Student: The target is a DUF3783 domain-containing protein from Lachnospiraceae. Its site combines helices, strands and loops, and the binder is a nanobody, numbered sequentially rather than by an antibody scheme.

Target: MKETILLFNITDRNTKLKLERILLPLKLRIRRIPVSQYGQTLAALCGLEEPADLPSESAVTPSFSDPMMIFAGLSEMTLDRVLTGLRAQQIRIPYKAILTPTNQHWTPEECFIEIKKEHEQMHGLNQ

Starting nanobody: EVQLVESGGGLVQPGGSLRLSCAASRFALSFPYMYWVRQAPGKGLEWVSEIDSDDGSTKYPDSVKGRFTISRDNAKNTLYLQMNSLRPEDTAVYYCAAGLNSSGYLLPSLGGYRGQGTLVTVSS

Predicted starting complex, target first:
Amino acid sequence: MKETILLFNITDRNTKLKLERILLPLKLRIRRIPVSQYGQTLAALCGLEEPADLPSESAVTPSFSDPMMIFAGLSEMTLDRVLTGLRAQQIRIPYKAILTPTNQHWTPEECFIEIKKEHEQMHGLNQ
Amino acid sequence: EVQLVESGGGLVQPGGSLRLSCAASRFALSFPYMYWVRQAPGKGLEWVSEIDSDDGSTKYPDSVKGRFTISRDNAKNTLYLQMNSLRPEDTAVYYCAAGLNSSGYLLPSLGGYRGQGTLVTVSS
């Protein structure tokens, strides 16, 4: 698969500009996912399967609003460059995941919920 | 290539101390978070420490706070867990881990990395 980064809810103009400066030189496929596509699986968003037909009404309200990044098929060298660049530019994206055989079947919201659930467990905020 | 190799486990009496070491590849050390997690027999994974790679801040659950200390030595590519005042309920396989989120290792489905583990047994 082509090396791909999915971006969700990255709306701050300064953050977008900083991300472009880090990511464009790496010649990755960068997808800024519109809310209308939040009903797709991560696999579909990465081009690993056919997109589903989605009703247009599902695109009105995002199911989550926090910034999230998904890294799909990145080499260790490329991922290291991304993570190092984020640190150097002081870009704080709190929710990130690497695409896996399991999570590729999740929607972006399912992925966000799983990350947030573990974050709450670490900080003593059990379910 | 991500490599995380734990060592220092063994048999210790209640109230004793152990220091675990984790030899980590340079790539593993570039991740924003490193952790120690444990798995007691028949139980799921439980976080016992986290270090933020950016500012060095550390976090612990109440079950180990005040007894366990995570630290890292970047010159030696090594993560440590100092365990004091050990109790029988601390018996577990302990794993060194690296991940993208504060809690991302507990779900291997999020793409975190962990080592093979080292067994700590706390028994009289």
């Amino acid at each position: 698969m082509k090396e791909t980064i999915l971006l969700f809810n990255i709306t701050d103009r300064n953050t977008k500009l900083k991300l472009e400066r880090i990511l464009l030189p790496l010649k990755l496929r960068i997808r800024r996912i519109p809310v209308s596509q939040y009903g797709q699986t991560l696999a579909a968003l990465c081009g690993l399967e056919e997109p589903a037909d989605l009703p247009s009404e599902s695109a009105v309200t995002p199911s989550f609003s926090d910034p999230m990044m998904i890294f799909a098929g990145l080499s260790e060298m490329t991922l290291d460059r991304v993570l190092t660049g984020l640190r150097a530019q002081q870009i704080r994206i709190p929710y990130k995941a690497i695409l896996t055989p399991t999570n590729q079947h999740w929607t972006p919201e399912e992925c966000f919920i799983e990350i947030k659930k573990e974050h709450e467990q670490m900080h003593g905020l059990n379910q | 290539e991500v490599q995380l190799v734990e060592s220092g486990g063994g048999l210790v009496q209640p109230g004793g101390s152990l220091r675990l070491s984790c030899a980590a590849s340079r790539f593993a050390l570039s991740f924003p978070y490193m952790y120690w997690v444990r798995q007691a027999p028949g139980k799921g994974l439980e976080w016992v420490s986290e270090i933020d790679s950016d500012d060095g801040s550390t976090k612990y659950p109440d079950s180990v706070k005040g007894r366990f200390t995570i630290s890292r030595d970047n010159a030696k590519n090594t993560l440590y867990l100092q365990m004091n005042s050990l109790r029988p309920e601390d018996t577990a396989v302990y794993y060194c881990a690296a991940g993208l989120n504060s809690s991302g290792y507990l779900l291997p489905s999020l793409g975190g990395y962990r080592g093979q583990g080292t067994l700590v047994t706390v028994s009289s």

Tutor: All structures and binding outcomes here are computed, not measured. Each trial modifies the parent, meaning the best design so far.

Student: In the binder's CDR3, Leu100 packs against target Phe71, Leu83, Lys96, Ala97 and Ile98, while Gly111 grazes Ile98 and Thr100. Is binding lost with L100Q+G111V?

Tutor: Yes, predicted binding declines sharply, and no reliable pose emerges. Glutamine may be too polar for this greasy patch, or valine too bulky to replace glycine.

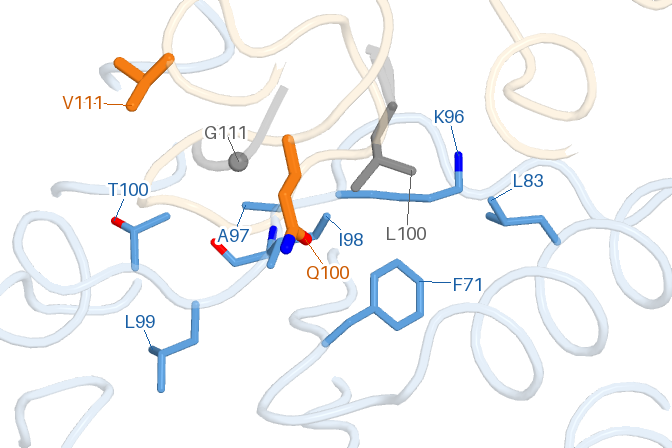
L100Q+G111V laid onto the parent's pose near target Phe71, Leu83 and Ile98, with old side chains gray, new ones orange and target residues blue. Only one of the repeated predictions is pictured each time, with dashes for its possible hydrogen bonds; some don't hold up in repeat predictions, and the text doesn't count them.

Student: Tyr33 in CDR1 brushes target Arg92, and Glu50 in CDR2 rests against Met122. If Y33M+E50R were made, would it lose grip?

Tutor: Yes, its modelled grip would loosen. Met33 finds no steady partner, and Arg50 only skims target His123. Losing the Met122 contact may contribute, but either substitution could be responsible.

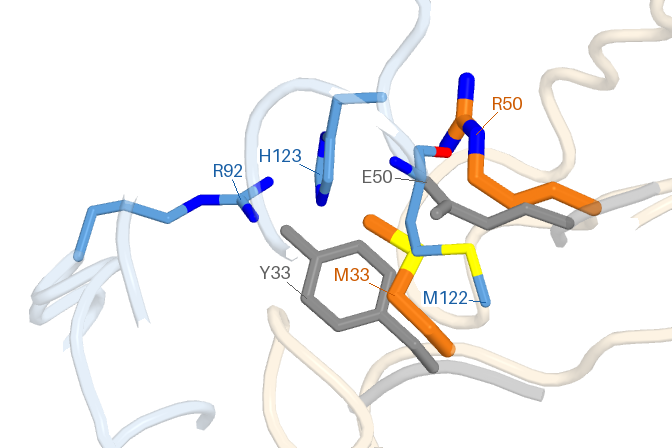
Y33M+E50R beside target Arg92, Met122 and His123.

Student: In CDR3, Ser103 lies against target Glu118, which Tyr105 scarcely reaches. Would S103G+Y105L be a step backward?

Tutor: No, a predicted step forward, and it becomes the parent. Gly103 makes little contact, but Leu105's backbone hydrogen-bonds to Glu118, and binder Ser102 gains a hydrogen bond to target His123. Smaller side chains may let the loop settle against this helix.

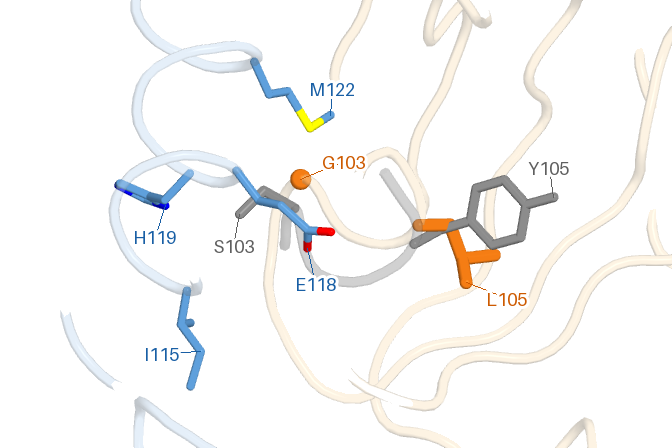
S103G+Y105L beside target Glu118, His119 and Met122.

Student: CDR3's Asn101 and Leu110 both touch target Ile115. Asn101 hydrogen-bonds to the target backbone at Lys96, while Leu110 pairs backbones with Ile98 and contacts Trp106 and Glu118. Hypothetically, would N101D+L110F make binding worse or better?

Tutor: Far worse, by prediction, with no dependable pose. Aspartate lacks asparagine's side-chain hydrogen-bond donor, and phenylalanine may crowd its neighbors, so both are suspects.

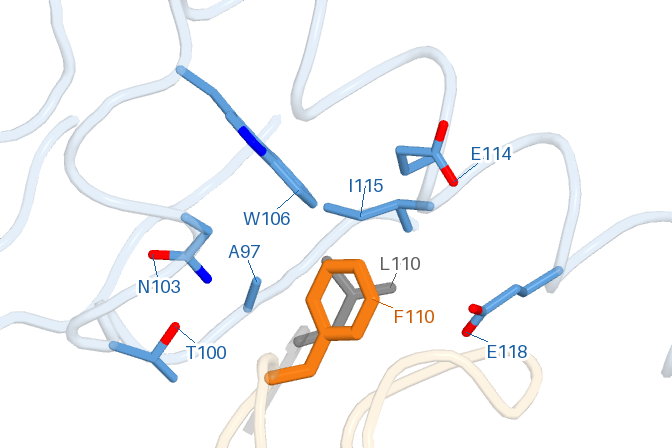
L110F among target Trp106, Ile115 and Glu118.

Student: Leu29 in CDR1 grazes target Arg87, and Leu100 occupies the patch around Phe71. Is binding lost with L29I+L100I?

Tutor: Yes, computed binding declines. Ile29 has no steady contact, and Ile100 gains a backbone hydrogen bond to target Lys96 but loses Ile98. Binder Phe31 and Asn101 also leave target Leu83 and Ile115, respectively. Branching nearer the backbone may fit the patch less well.

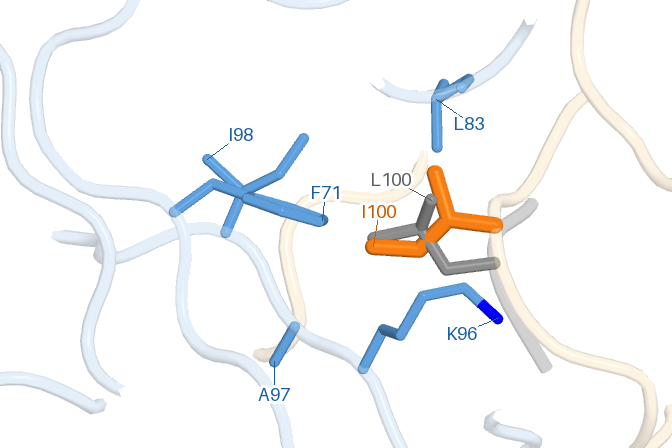
L100I among target Phe71, Leu83, Lys96 and Ile98.

Student: CDR3's Leu105 and Leu106 both hydrogen-bond to target Glu118 through their backbones. Would an L105N+L106H variant lose grip?

Tutor: No, its predicted grip stays about the same, and the parent is kept. Asn105 retains its bond, while His106 only brushes Glu118. A backbone contact can plausibly tolerate different side chains.

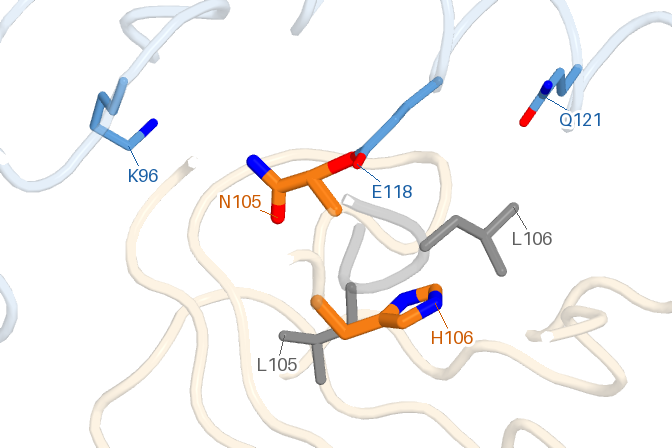
L105N+L106H near target Glu118 and Gln121.

Student: Binder Asn101 holds target Lys96 and Ile115, and Leu105 bonds to Glu118. Would N101W+L105N be a step backward?

Tutor: Yes, predicted binding worsens greatly, leaving no trustworthy pose. Since Asn105 is tolerated in the previous trial, the likelier cause is tryptophan overfilling asparagine's place.

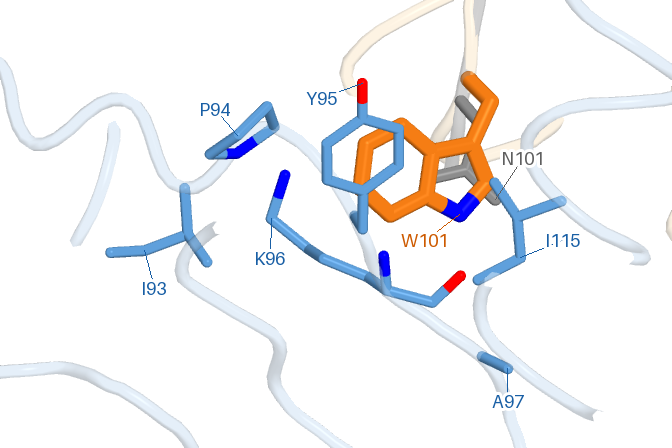
N101W laid onto the parent's pose near target Tyr95, Lys96 and Ile115.

Student: In this parent's CDR2, Glu50 has no steady contact and Ser53 skims target Arg87. Would E50Q+S53Q make binding worse or better?

Tutor: Better, in the prediction, and both substitutions carry forward. Gln50 and binder Lys59 meet target Met122, and binder Leu29's backbone bonds to Arg87, although the bond to target His123 goes. Gln53 still only skims Arg87. The added packing may help, but neither substitution is isolated.

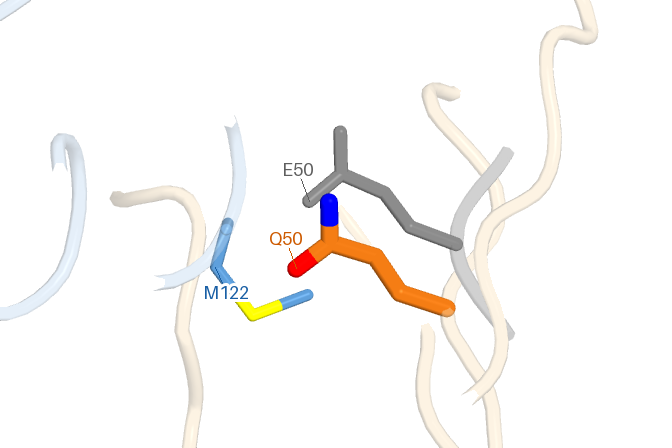
E50Q beside target Met122.

Student: Binder Asn101 still engages target Lys96 and Ile115, while Gly103 lightly touches Glu118 and Met122. Is binding lost with N101S+G103S?

Tutor: Yes, binding is expected to decline. Ser101 hydrogen-bonds to the target backbone at Pro94 and Lys96, and Ser103 to Glu118, but position 101 loses Ile115. Extra hydrogen bonds may not repay lost packing or glycine's flexibility.

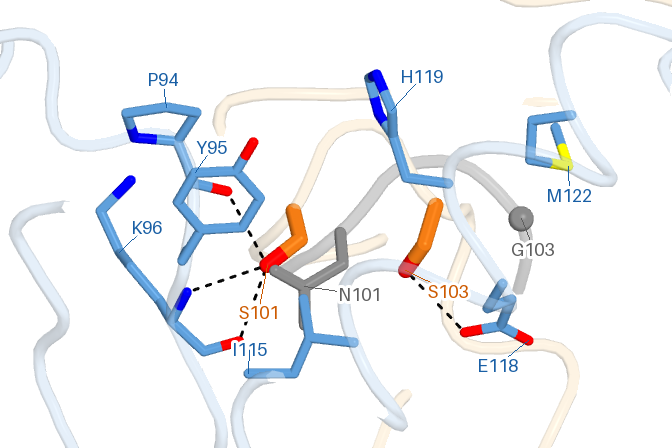
N101S+G103S near target Pro94, Lys96, Ile115 and Glu118.

Student: CDR1's Phe31 rests on target Leu83 and bonds to Arg87 through its backbone. With Asn101's contacts also at stake, would F31Q+N101Q lose grip?

Tutor: Yes, its computed grip would loosen. Gln101 keeps asparagine's contacts, but Gln31 hardly reaches either partner. Despite new contacts at target His119, hydrogen bonds to Asp80, Arg87 and Ile98 disappear. Removing the ring or lengthening residue 101 may shift the loops.

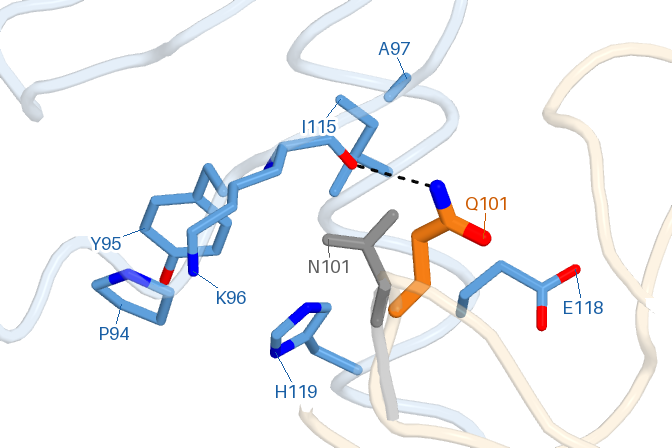
N101Q near target Lys96, Ile115 and His119.

Student: Binder Leu29 now bonds to target Arg87, and Leu100 sits in its hydrophobic patch. Would L29W+L100W be a step backward?

Tutor: Yes, modelled binding worsens severely. Trp29 loses the bond, while Trp100 keeps leucine's partners and adds target Leu79. The contacts alone don't explain so large a drop, though the bulky rings may strain the fit.

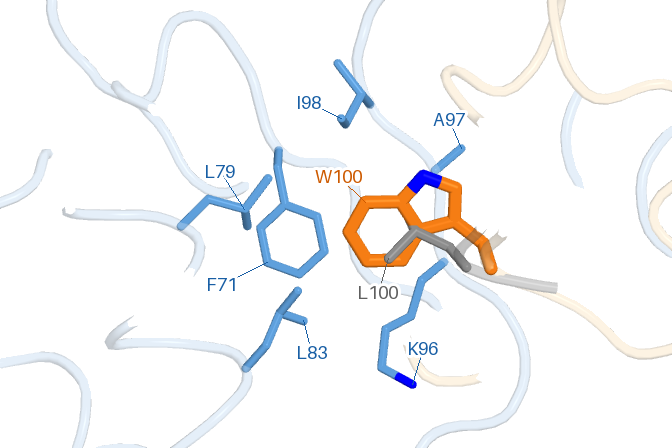
L100W among target Phe71, Leu79, Leu83 and Ile98.

Student: Binder Gly103 grazes target Glu118 and Met122, and Leu106 now lies against Glu114 and Glu118. Hypothetically, is G103R+L106F worse or better?

Tutor: Worse, as predicted. Arg103 leans on Glu118, Phe106 moves to Met122, and binder Ser109 loses its packing with target Trp106. The larger side chains may displace CDR3.

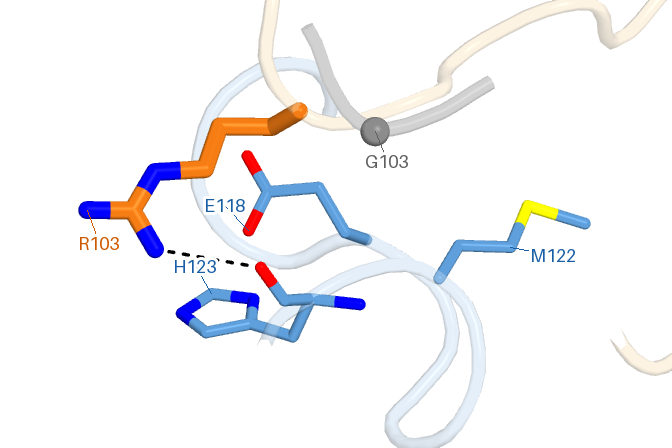
G103R near target Glu118, Met122 and His123, with the parent laid onto the new pose.

Student: Binder Leu29 has its backbone bond to target Arg87, and Gln50 touches Met122. Is binding lost with L29F+Q50E?

Tutor: No, predicted binding is roughly preserved, and the parent stays. Both new residues make only glancing contact, and binder Lys59 leaves Met122. Those contacts seem dispensable, which cautions against crediting Gln50 for the earlier gain.

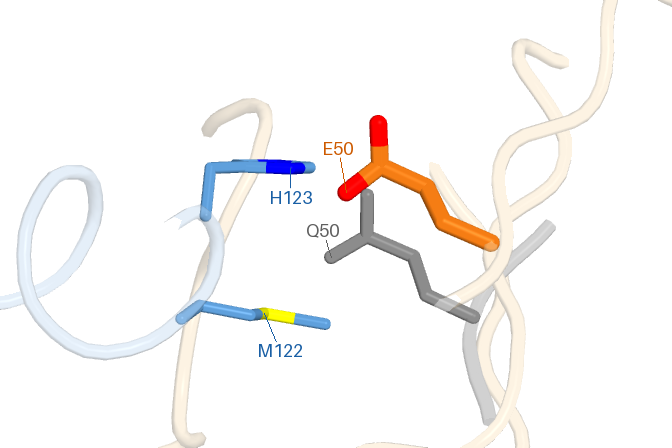
Q50E beside target Met122 and His123.

Student: CDR1's Phe27 covers target Glu76, Leu79 and Asp80, while binder Leu106 meets Glu114 and Glu118. If F27N+L106H were made, would it lose grip?

Tutor: No, its predicted grip would tighten, making it the parent. Asn27 keeps Asp80, and His106 hydrogen-bonds to Glu118 through both side chain and backbone. Binder Phe31 picks up target Leu79, and binder Tyr113 bonds to Glu76. Polar residues may suit these acidic surroundings better.

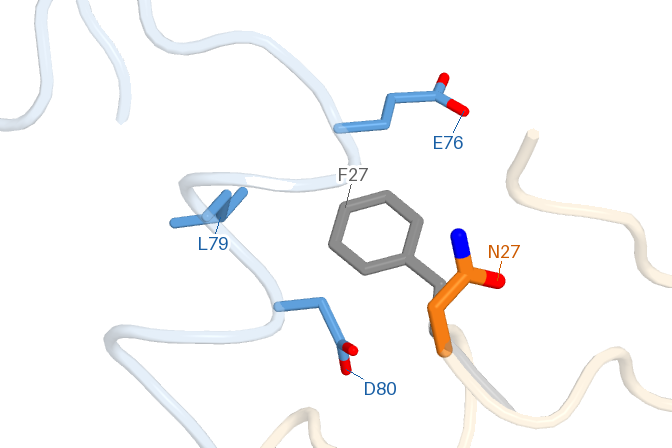
F27N beside target Glu76, Leu79 and Asp80.

Student: CDR3's Tyr113 both packs against and bonds to target Glu76, and Leu100 remains against Phe71 and its neighbors. Would L100Y+Y113A be a step backward?

Tutor: Yes, computed binding worsens drastically, without a credible pose. Tyrosine may be too large or polar for the patch, and alanine cannot supply the old side chain's Glu76 contacts.

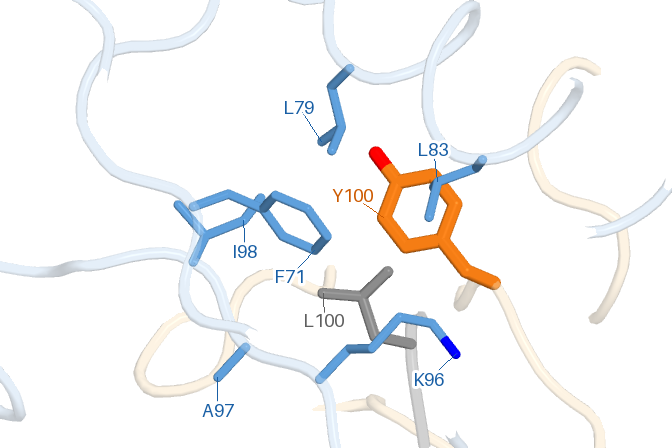
L100Y among target Phe71, Leu83 and Ile98.

Student: Binder Gln50 contacts target Met122, and His106 bonds to Glu118. Would reverting them, Q50E+H106L, be worse or better?

Tutor: Neither, by prediction, so the parent stands. Glu50 has no steady partner and Leu106 merely brushes Glu118, though binder Leu110 now packs there. This hints that F27N matters more than L106H in their shared gain.

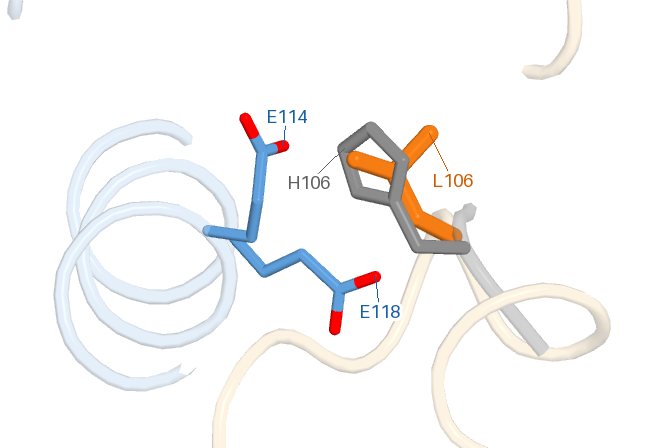
H106L beside target Glu114 and Glu118.

Student: Which design comes out best overall?

Tutor: The one carrying F27N+E50Q+S53Q+S103G+Y105L+L106H. It is predicted to bind far better than the start, with a confidently modelled interface.

Final nanobody: EVQLVESGGGLVQPGGSLRLSCAASRNALSFPYMYWVRQAPGKGLEWVSQIDQDDGSTKYPDSVKGRFTISRDNAKNTLYLQMNSLRPEDTAVYYCAAGLNSGGLHLPSLGGYRGQGTLVTVSS

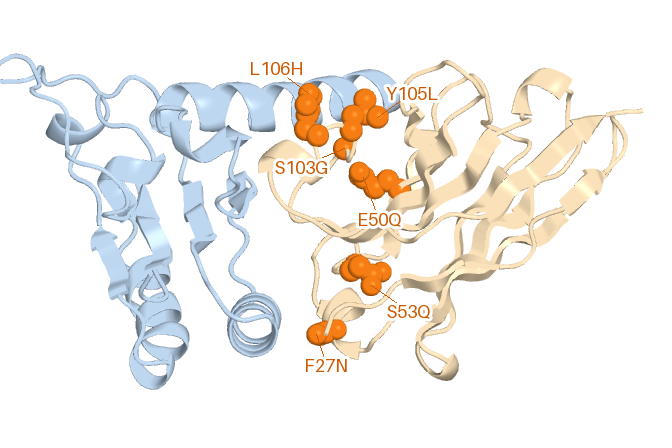
The final complex, with the target pale blue, the binder pale orange and side chains that differ from the start as orange spheres.

Student: What does this target want from a binder?

Tutor: The predictions favor a CDR3 core with Leu100 on the hydrophobic patch around target Phe71, Asn101 bonding to Lys96's backbone while touching Ile115, and Leu110 pairing backbones with Ile98. Around it, they favor hydrophobic Phe31 against target Leu79 and Leu83, polar Asn27 by Asp80, and Tyr113 bonding to Glu76. Binder Asp52 and Asp54 offer negative charge to target Arg92.

Near target Glu118, the predictions favor a small residue like glycine at binder position 103 and a backbone hydrogen bond from 105. Binder position 106 accepts histidine or leucine, and 50 glutamine or glutamate. They argue against adding bulk to the core or replacing Leu100 or Asn101: every variant changing either fares worse, although each also carries a second substitution.